# An antibody Fv against a Moumouvirus ankyrin repeat protein

The target was an ankyrin repeat protein from Moumouvirus, possibly a single domain of it.

Target: MNKLFGYVNHRSNNGMTSLMLACKLSKHDNRIGMVNTLLNNHADPFLTNNDGKTALDLAREGDNEKTCELLEFYQNSLYEGDPSLPKKLVEDIFGKEFDS

Starting design: VH: QVQLVQSGAEVKKPGSSVKVSCKASGGSSEYAGVGWVRQAPGQGLEWVGSVLLIFDLPNYARKFQGRVTITADKSSNIAYMELTSLRFEDTAVYYCARGPFFGVEVPDDDDDDGELVWGQGTTVTVSS VL: QSALTQPPSASGSPGQSVTISCTGTYNDVENLDFVSWYQQHAGKVPKLMIFEVSFRSSGVPDRFSGSKSGNTASLTVSGLQAEDEADYYCSSANVVTFTSVFGGGTKLTVL

Co-folded model of the target and the binder:
């Protein structure tokens, strides 16, 4: 009923995910809240579309300094297996402590 | 500029089905979504369902699960909403709306598909 | 039958400020990051005024502002004018599932 893991990483015929779409449509970080929400709901930042581009690659096309920093931090944290690092970065960007 | 034109008013009997079309002109973005919202006489807005065109995977309000089908034909730029097993309480104006994400819009200087646009509405009357 | 609760009515005199609340259920707290506000004049199609809590749609005057605190989003209309008399709906979107829900609506009367 509410299994989000497969749903959040669902791919179009062009290999696009919701995370990639949010990043592609973002200009000057105006979608960073959506990007953060997707990442917190297990969007996979390592997937590539049919052009070989990640969500981070797509964010780089739109002058998205903070969004790129968030994505880089998630990629690094997932690689190192430390889930607490993304929360710290988000608090720094949004100025808010998460209560969980 | 994107414009949405919906099919004409319908009078239907209980237990029948209705299929409303929504044709977009001007816009061609594959990243758009189409949402369907209804409003019964004297009542508020009610979300029926939506589809993000790139995924072609519609999502429906739980109330309509099993009775509604939302589709989009990218080649003709027409979206459809079909509602089956019609009841008297399904009498409403049905609107389509198109934008990047339904209810989530980003200001854009140059993107014709960035703004949420509404169709004119289609009145569906369920009557004996 | 809405999962978002709005007062059924609000009123103010010209030049005053009015705030309309939109309170989510416990399950909707995460979705309040994607609250939108719609204006609907009688007999007209809805118009998006505010999206993503506080961003104004193109052409919307800055006397319309949105905010949130906890489980409540708010629309504030300052410098109230006669043409602001309309129905106002909040909506919450779930950007993971691409689903939405509307509040019950608030009839704003300008006295």
């Amino acid at each position: 009923m509410n299994k989000l893991f497969g749903y959040v990483n669902h791919r179009s015929n062009n290999g696009m995910t919701s995370l990639m779409l949010a990043c592609k449509l973002s200009k000057h970080d105006n979608r960073i809240g959506m990007v953060n929400t997707l990442l917190n709901n297990h969007a996979d930042p390592f997937l590539t579309n049919n052009d070989g581009k990640t969500a981070l690659d797509l964010a780089r096309e739109g002058d998205n300094e903070k969004t790129c920093e968030l994505l880089e931090f998630y990629q690094n944290s997932l690689y190192e297996g430390d889930p607490s690092l993304p929360k710290k970065l988000v608090e720094d960007i949004f100025g808010k402590e998460f209560d969980s | 500029q994107v414009q949405l034109v919906q099919s004409g008013a319908e009078v239907k009997k209980p237990g029948s089905s209705v299929k409303v079309s929504c044709k977009a002109s001007g816009g061609s973005s594959e990243y758009a979504g189409v949402g369907w919202v209804r409003q019964a006489p004297g009542q508020g807005l009610e979300w029926v369902g939506s589809v993000l065109l790139i995924f072609d995977l519609p999502n429906y309000a739980r109330k309509f699960q099993g009775r509604v089908t939302i589709t989009a034909d990218k080649s003709s730029n027409i979206a459809y909403m079909e509602l089956t097993s019609l009841r008297f309480e399904d009498t409403a104006v049905y609107y389509c709306a198109r934008g990047p994400f339904f209810g989530v819009e980003v200001p854009d200087d140059d993107d014709d598909d960035g703004e949420l646009v509404w169709g004119q509405g289609t009145t569906v009357t369920v009557s004996s | 039958q809405s999962a978002l609760t709005q007062p059924p009515s609000a009123s103010g005199s010209p030049g005053q400020s009015v705030t309309i609340s939109c309170t989510g259920t416990y399950n909707d707290v995460e979705n309040l990051d994607f609250v939108s506000w719609y204006q609907q004049h009688a007999g007209k199609v809805p118009k998006l005024m505010i999206f993503e809590v506080s961003f104004r749609s193109s052409g919307v005057p800055d006397r319309f502002s949105g905010s949130k605190s906890g489980n409540t989003a708010s629309l504030t209309v300052s410098g109230l004018q006669a043409e602001d008399e309309a129905d106002y709906y909040c909506s919450s979107a779930n950007v993971v599932t691409f689903t939405s829900v509307f509040g019950g609506g608030t009839k704003l009367t300008v006295l």

Binder residues are marked VH or VL and numbered sequentially along each chain; unmarked residues belong to the target. In the starting design, CDR-H2 lay against Tyr7 and the loop containing His10, Ser12 and Met16. CDR-H1 and CDR-H3 covered a helical patch around Leu21, Leu25 and Met34, while VL reached from Met34 and Thr37 across to Leu4 and Val8.

All structures and outcomes came from computational prediction, with nothing measured in the lab.

## The Leu21 patch and the His10 loop

The first variant was VH Tyr31→Lys + VH Leu57→Ile + VH Phe101→Tyr. The original residues had touched, respectively, Leu21 and Lys24; Tyr7 and His10; and Leu21, Leu25 and Met34. Predicted binding was much weaker, with no reliable pose. A lysine near Lys24 or a hydroxyl in the nonpolar patch could each have been costly.

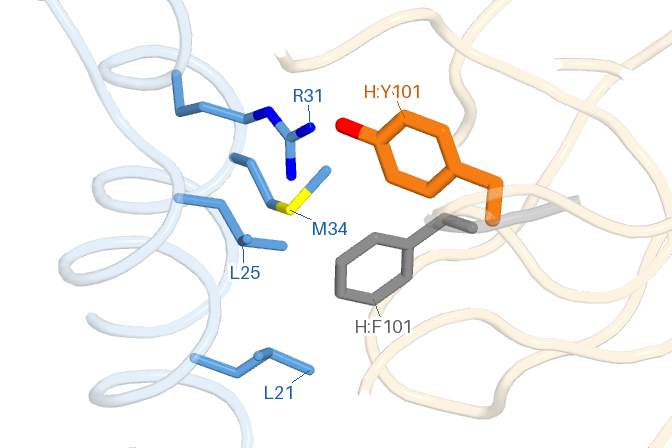
VH Phe101→Tyr near Leu21, Leu25 and Met34, laid onto the earlier pose, with the old side chain gray, the new one orange and target residues blue. Each close-up shows one of several predicted models, with close polar atoms joined by dashes; the discussion ignores those that don't recur across predictions.

In VH Ile54→Tyr + VH Phe55→Arg + VH Asp108→Tyr, the isoleucine had rested on Ser12 and Met16, the phenylalanine on His10, Ser12, Thr17 and Ser18, and the aspartate had grazed Lys27. Predicted affinity fell sharply. The complex could not be modelled confidently; added bulk and charge may have crowded the His10 loop.

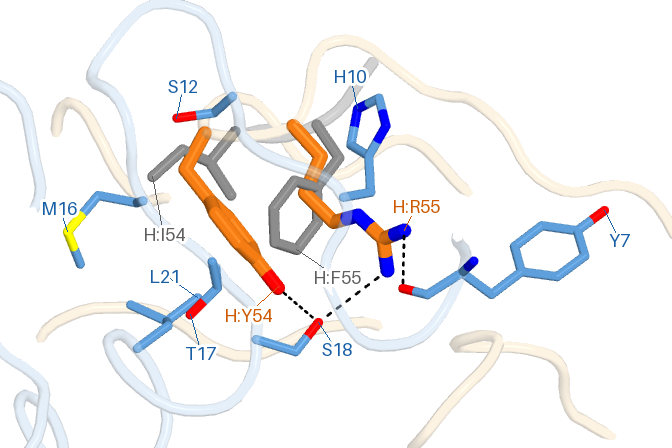
VH Phe55→Arg and VH Ile54→Tyr with His10, Ser12, Met16 and Ser18.

VH Leu52→Glu + VH Leu57→Val + VH Phe101→Lys altered a light contact with Leu21, the packing on Tyr7 and His10, and the ring over Leu21, Leu25 and Met34. The variant was predicted to bind far more weakly, and its placement was uncertain. Burying two charges beside Leu21 was plausibly unfavorable.

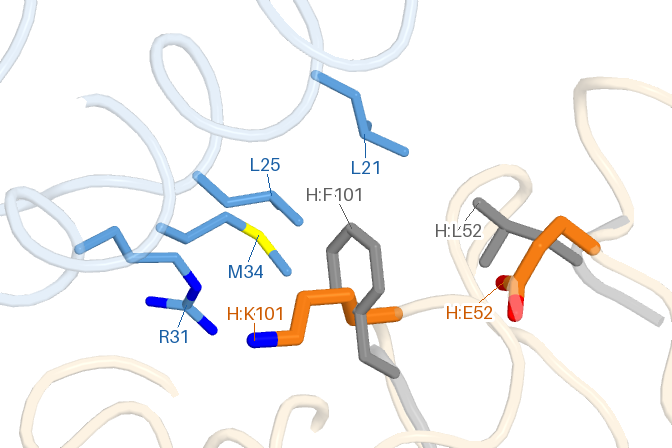
VH Phe101→Lys and VH Leu52→Glu near Leu21, Leu25 and Met34.

Next came VH Phe101→Val + VH Val106→Gln + VL Phe34→Gly. Both rings had touched Met34, the VL one also Gly33 and Thr37, and the valine had met Asn30 and Arg31. The predicted effect was negative. No dependable pose emerged, perhaps because losing both rings left too little nonpolar surface against Met34.

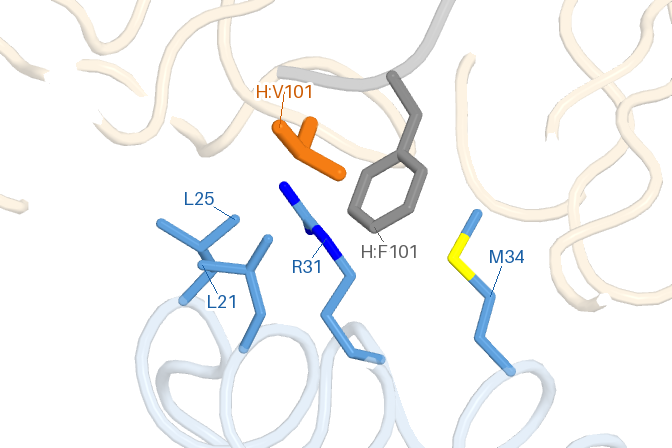
VH Phe101→Val with Leu21, Leu25, Arg31 and Met34.

## The edges at Lys24 and Tyr7

VH Tyr31→Asp + VH Leu116→Ile + VL Thr97→Asp replaced the ring on Leu21 and Lys24, a leucine without stable target contact, and a threonine brushing Leu4 and Tyr7. The combination was predicted to be harmful. VH Asp31 formed a salt bridge with Lys24, VH Ile116 stayed out of contact, and VL Asp97 only grazed Tyr7. An exposed ion pair may have been poor compensation for aromatic packing.

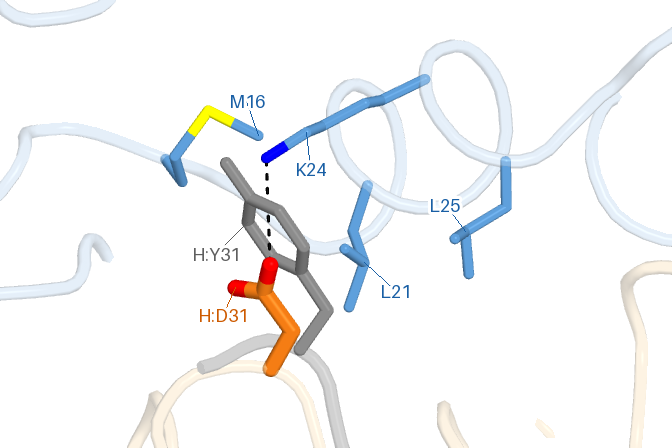
VH Tyr31→Asp with Met16, Leu21, Lys24 and Leu25.

VH Tyr31→Gln + VH Phe55→Leu + VL Glu52→Lys removed the rings on Lys24 and the His10 loop, and reversed a charge lying loosely by Asn30, Gly33 and Met34. Predicted affinity dropped steeply. Without a trustworthy pose, the cause remained unclear.

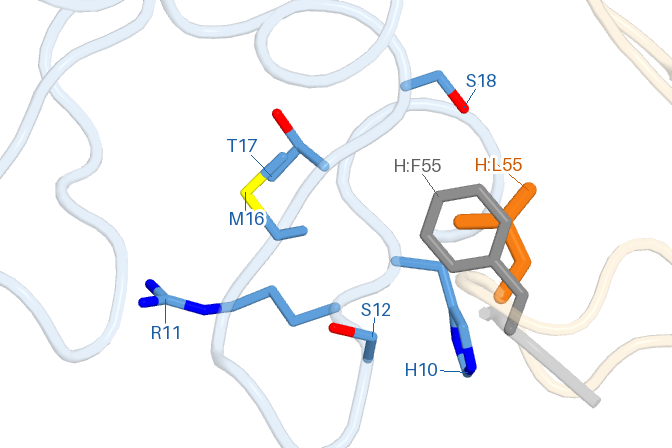
VH Phe55→Leu near His10, Ser12, Thr17 and Ser18, laid onto the earlier pose.

Before VH Asn59→Trp + VH Val104→Trp, the asparagine had hydrogen-bonded to Tyr7 and the valine had touched Met34. This variant was predicted to bind more weakly. It lacked a convincing pose, possibly because the indoles were too large for their sites.

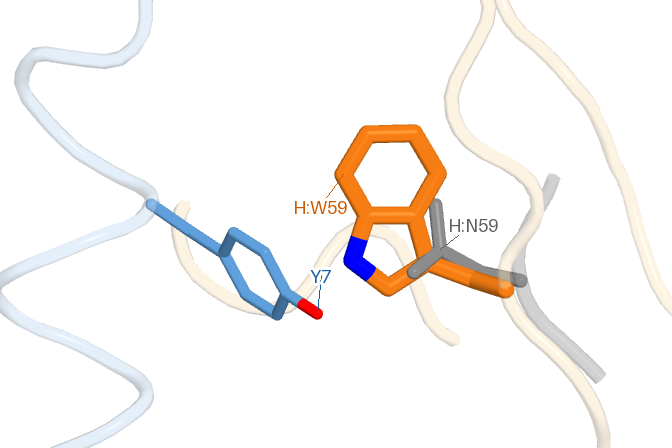
VH Asn59→Trp beside Tyr7.

VH Tyr31→Val + VL Thr97→Val revisited the ring on Leu21 and Lys24 and the threonine near Leu4 and Tyr7. Predicted binding weakened. VL Val97 packed against Tyr7, but VH Val31 made no lasting contact, suggesting that it was too short to stand in for tyrosine.

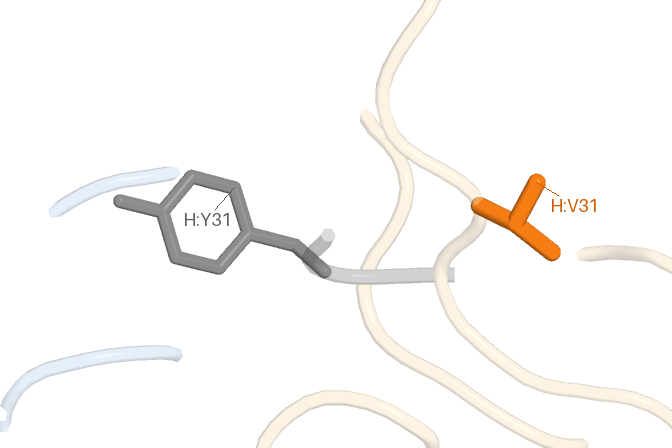
VH Tyr31→Val, with the old binder laid onto the new pose and no target residue close enough to draw.

## CDR-H2 and the VL contacts

VH Ile54→Tyr + VH Leu57→Phe + VL Phe34→Lys changed residues that had lain on Ser12 and Met16, on Tyr7 and His10, and on Gly33, Met34 and Thr37, respectively. The predicted effect was strongly negative, and the pose was unresolved. Crowding in CDR-H2 or a charge against Met34 might have been responsible.

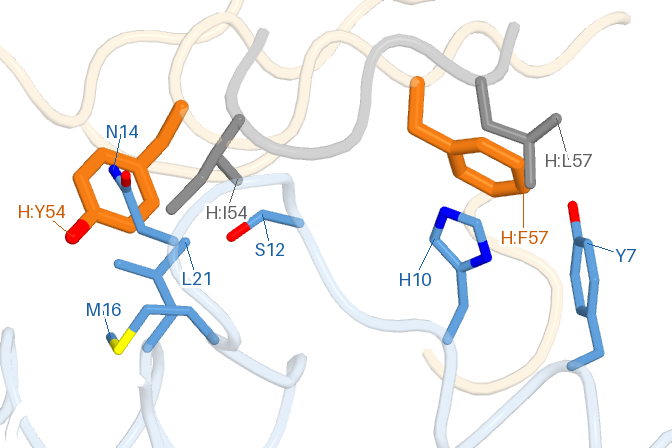
VH Ile54→Tyr and VH Leu57→Phe with Tyr7, His10, Ser12 and Met16.

VH Phe55→Met + VL Phe34→His exchanged the ring on His10, Ser12, Thr17 and Ser18 and the ring on Gly33, Met34 and Thr37. Predicted binding was stronger, and this became the working design. VH Met55 touched His10 and Thr17, while VL His34 kept its packing on Gly33 and Met34 and hydrogen-bonded to Thr37. Elsewhere, VH Glu30 gained a hydrogen bond to Asn14, VH Pro100 met Leu25, and VL Phe51 met Asn30. A flexible methionine and a polar ring may have seated the Fv better, though their contributions could not be separated.

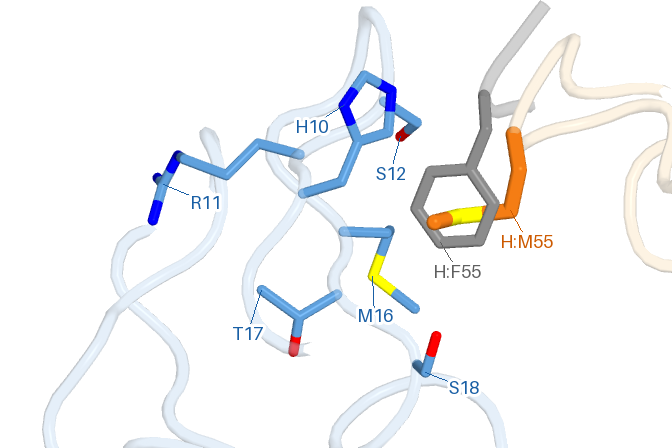
VH Phe55→Met with His10, Ser12, Thr17 and Ser18.

In that design, VH Leu57→Lys + VH Glu105→Gly + VL Thr97→Val replaced a leucine now out of stable contact, a glutamate grazing Arg31 and a threonine grazing Leu4. Predicted affinity rose, and all three were carried into the working design. VH Gly105 hydrogen-bonded to Arg31 through its backbone, VL Val97 packed on Leu4 and Tyr7, and VH Lys57 just reached Tyr7. VH Ile54 moved from Met16 to Ser18 and Leu21, and VH Asp56 took over packing on His10 from VH Met55. Glycine probably let the loop approach Arg31, while valine offered Leu4 a methyl in place of a hydroxyl.

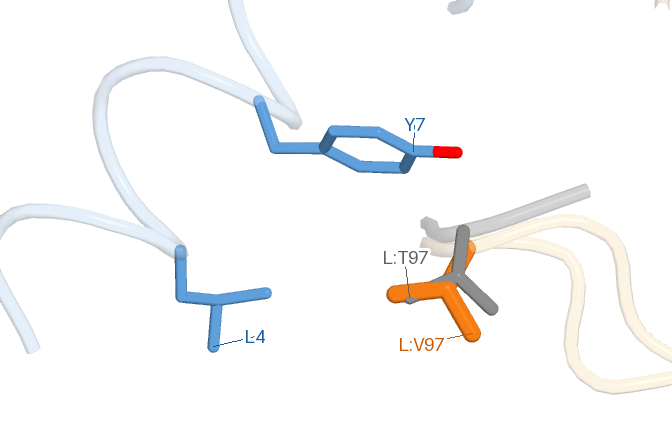
VL Thr97→Val with Leu4 and Tyr7.

## Around Asn30 and Asn41

VH Asp109→Tyr + VL Phe55→Asn involved an aspartate with no persistent contact and a ring resting on Asn30. The pair was predicted to be harmful. VH Tyr109 reached Met16, and VL Asn55 hydrogen-bonded to the Asn30 backbone. However, the pose moved, separating VH Tyr31 from Lys24 and VH Phe101 from Ala22 and Leu25. Those losses likely outweighed the peripheral gains.

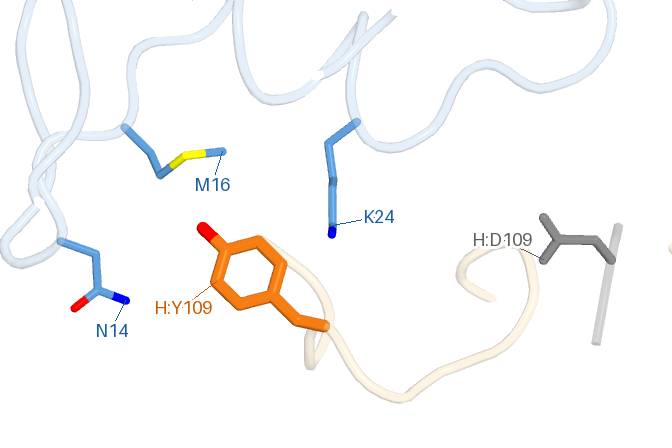
VH Asp109→Tyr with Asn14, Met16 and Lys24, the old binder laid onto the new pose.

For VH Ile54→Tyr + VL Val96→Trp, the isoleucine had sat on Ser18 and Leu21, and the valine on Leu4, Val8 and Asn41. Predicted binding was far weaker. The tyrosine met His10 instead, and the tryptophan lay on Thr37 and Asn41. The Fv shifted and VH Tyr31 lost Leu21 and Lys24, as though the larger rings had pushed it out of place.

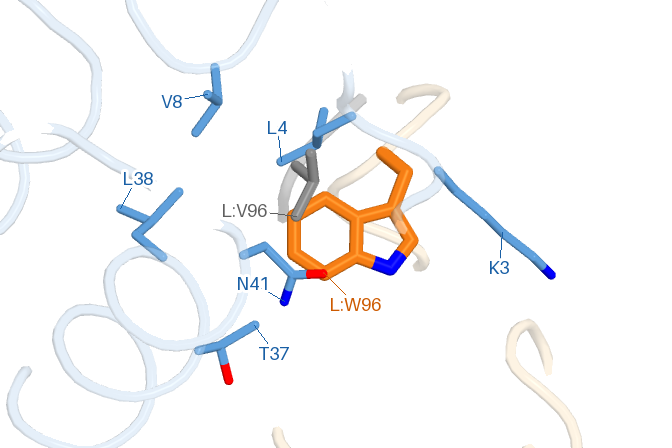
VL Val96→Trp with Leu4, Val8, Thr37 and Asn41.

VH Asp56→Glu + VL Phe51→Leu + VL Val97→Pro altered a hydrogen bond to His10, framework packing on Asn30 and Arg31, and the contact with Leu4 and Tyr7. Predicted affinity fell. The glutamate and proline held no stable contacts, the leucine kept only Arg31, and VH Phe101 lost Leu21 in a displaced pose. Side-chain length and loop shape apparently mattered even where charge or nonpolar character was preserved.

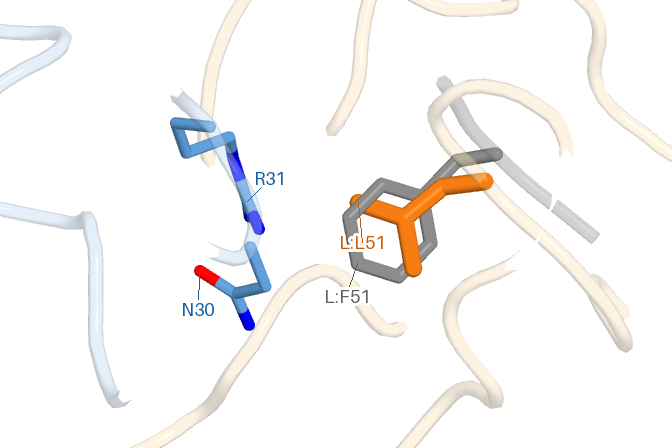
VL Phe51→Leu with Asn30 and Arg31.

## The Met34 helix and its neighbors

VH Tyr31→Asp + VL His34→Phe + VL Val96→Ile replaced the ring on Met16, Leu21 and Lys24, the hydrogen-bond partner of Thr37, and the valine on Leu4, Val8 and Asn41. The variant was predicted to bind much more weakly. In a shifted pose, the aspartate merely brushed Leu25, the phenylalanine packed without the hydrogen bond, and the isoleucine traded Leu4 and Val8 for Leu38. Loosening several anchors together was the likely cause.

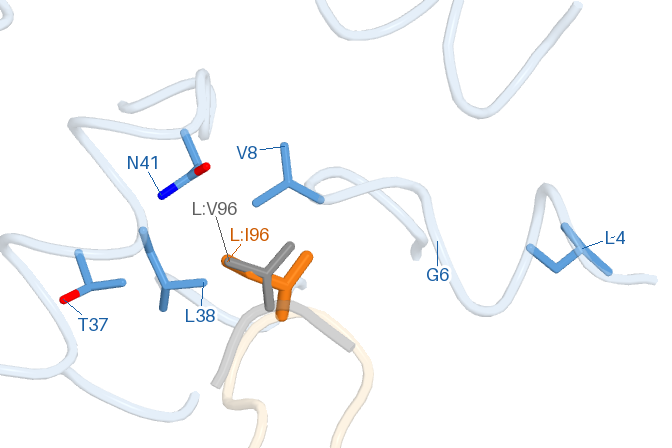
VL Val96→Ile with Leu4, Val8, Leu38 and Asn41.

In VH Met55→Gly + VL Ser54→Asn + VL Phe98→Gly, the methionine had skimmed Tyr7 and His10, the serine had no regular contact, and the phenylalanine had covered Ser18 and Met34. The predicted effect was negative. None of the new residues engaged the target steadily, and VH Asp56 lost its packing on His10. The glycines probably left gaps.

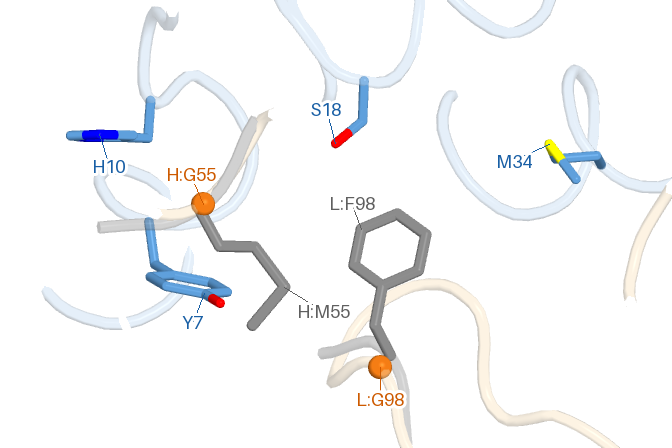
VL Phe98→Gly and VH Met55→Gly with Tyr7, His10, Ser18 and Met34.

VH Phe101→Tyr + VL Asp33→Met changed the ring on Leu21, Ala22, Leu25 and Met34 and an aspartate at the edge of Thr37. Predicted binding was weaker. The methionine still only grazed Thr37, the tyrosine made no stable contact, and VL Phe98 lost Met34. The nonpolar patch seemed to have no place for a hydroxyl.

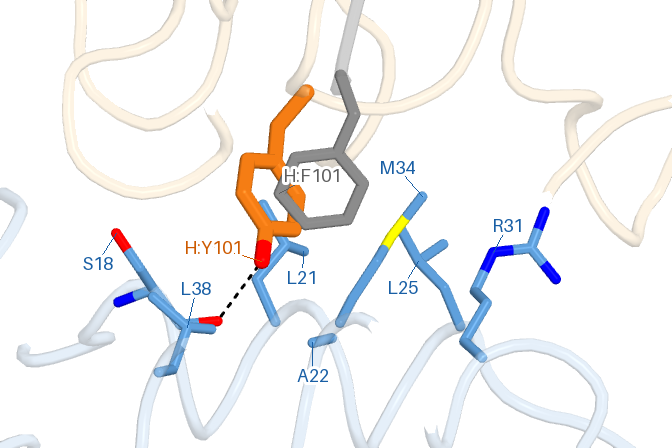
VH Phe101→Tyr with Leu21, Ala22, Leu25 and Met34.

## What the target wants

The best design carried VH Phe55→Met + VH Leu57→Lys + VH Glu105→Gly + VL Phe34→His + VL Thr97→Val. It had a confidently modelled interface and was predicted to bind far more tightly than the start.

Final design: VH: QVQLVQSGAEVKKPGSSVKVSCKASGGSSEYAGVGWVRQAPGQGLEWVGSVLLIMDKPNYARKFQGRVTITADKSSNIAYMELTSLRFEDTAVYYCARGPFFGVGVPDDDDDDGELVWGQGTTVTVSS VL: QSALTQPPSASGSPGQSVTISCTGTYNDVENLDHVSWYQQHAGKVPKLMIFEVSFRSSGVPDRFSGSKSGNTASLTVSGLQAEDEADYYCSSANVVVFTSVFGGGTKLTVL

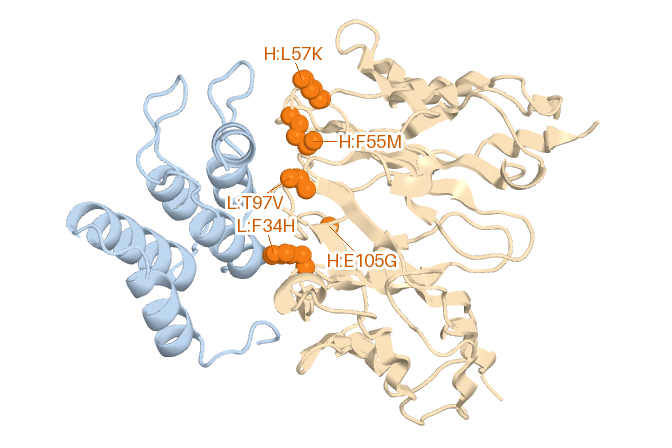
The whole final complex, with the target pale blue, the binder pale orange and side chains that differ from the start as orange spheres.

No replacement was tried alone, so the preferences at individual positions are inferences. The predictions favored an aromatic center: VH Phe101 on Leu21, Ala22, Leu25 and Met34, flanked by VH Tyr31 on Met16, Leu21 and Lys24 and by VL Phe98 on Ser18 and Met34. Compact nonpolar residues suited the tighter sites, with VH Ile54 at Ser18 and Leu21, and VL Val96 and VL Val97 at Leu4, Tyr7 and Val8.

Around this center, the favored design placed hydrogen bonds from VL His34 to Thr37, VH Asp56 to His10, VH Glu30 to Asn14, and the VH Gly105 backbone to Arg31, while VL Phe51 and VL Phe55 covered Asn30.

The predictions argued against adding a charge or hydroxyl at VH 101, shrinking the central rings, putting bulky aromatics at VH 54 or VL 96, and trading established packing for a salt bridge or hydrogen bond at the rim.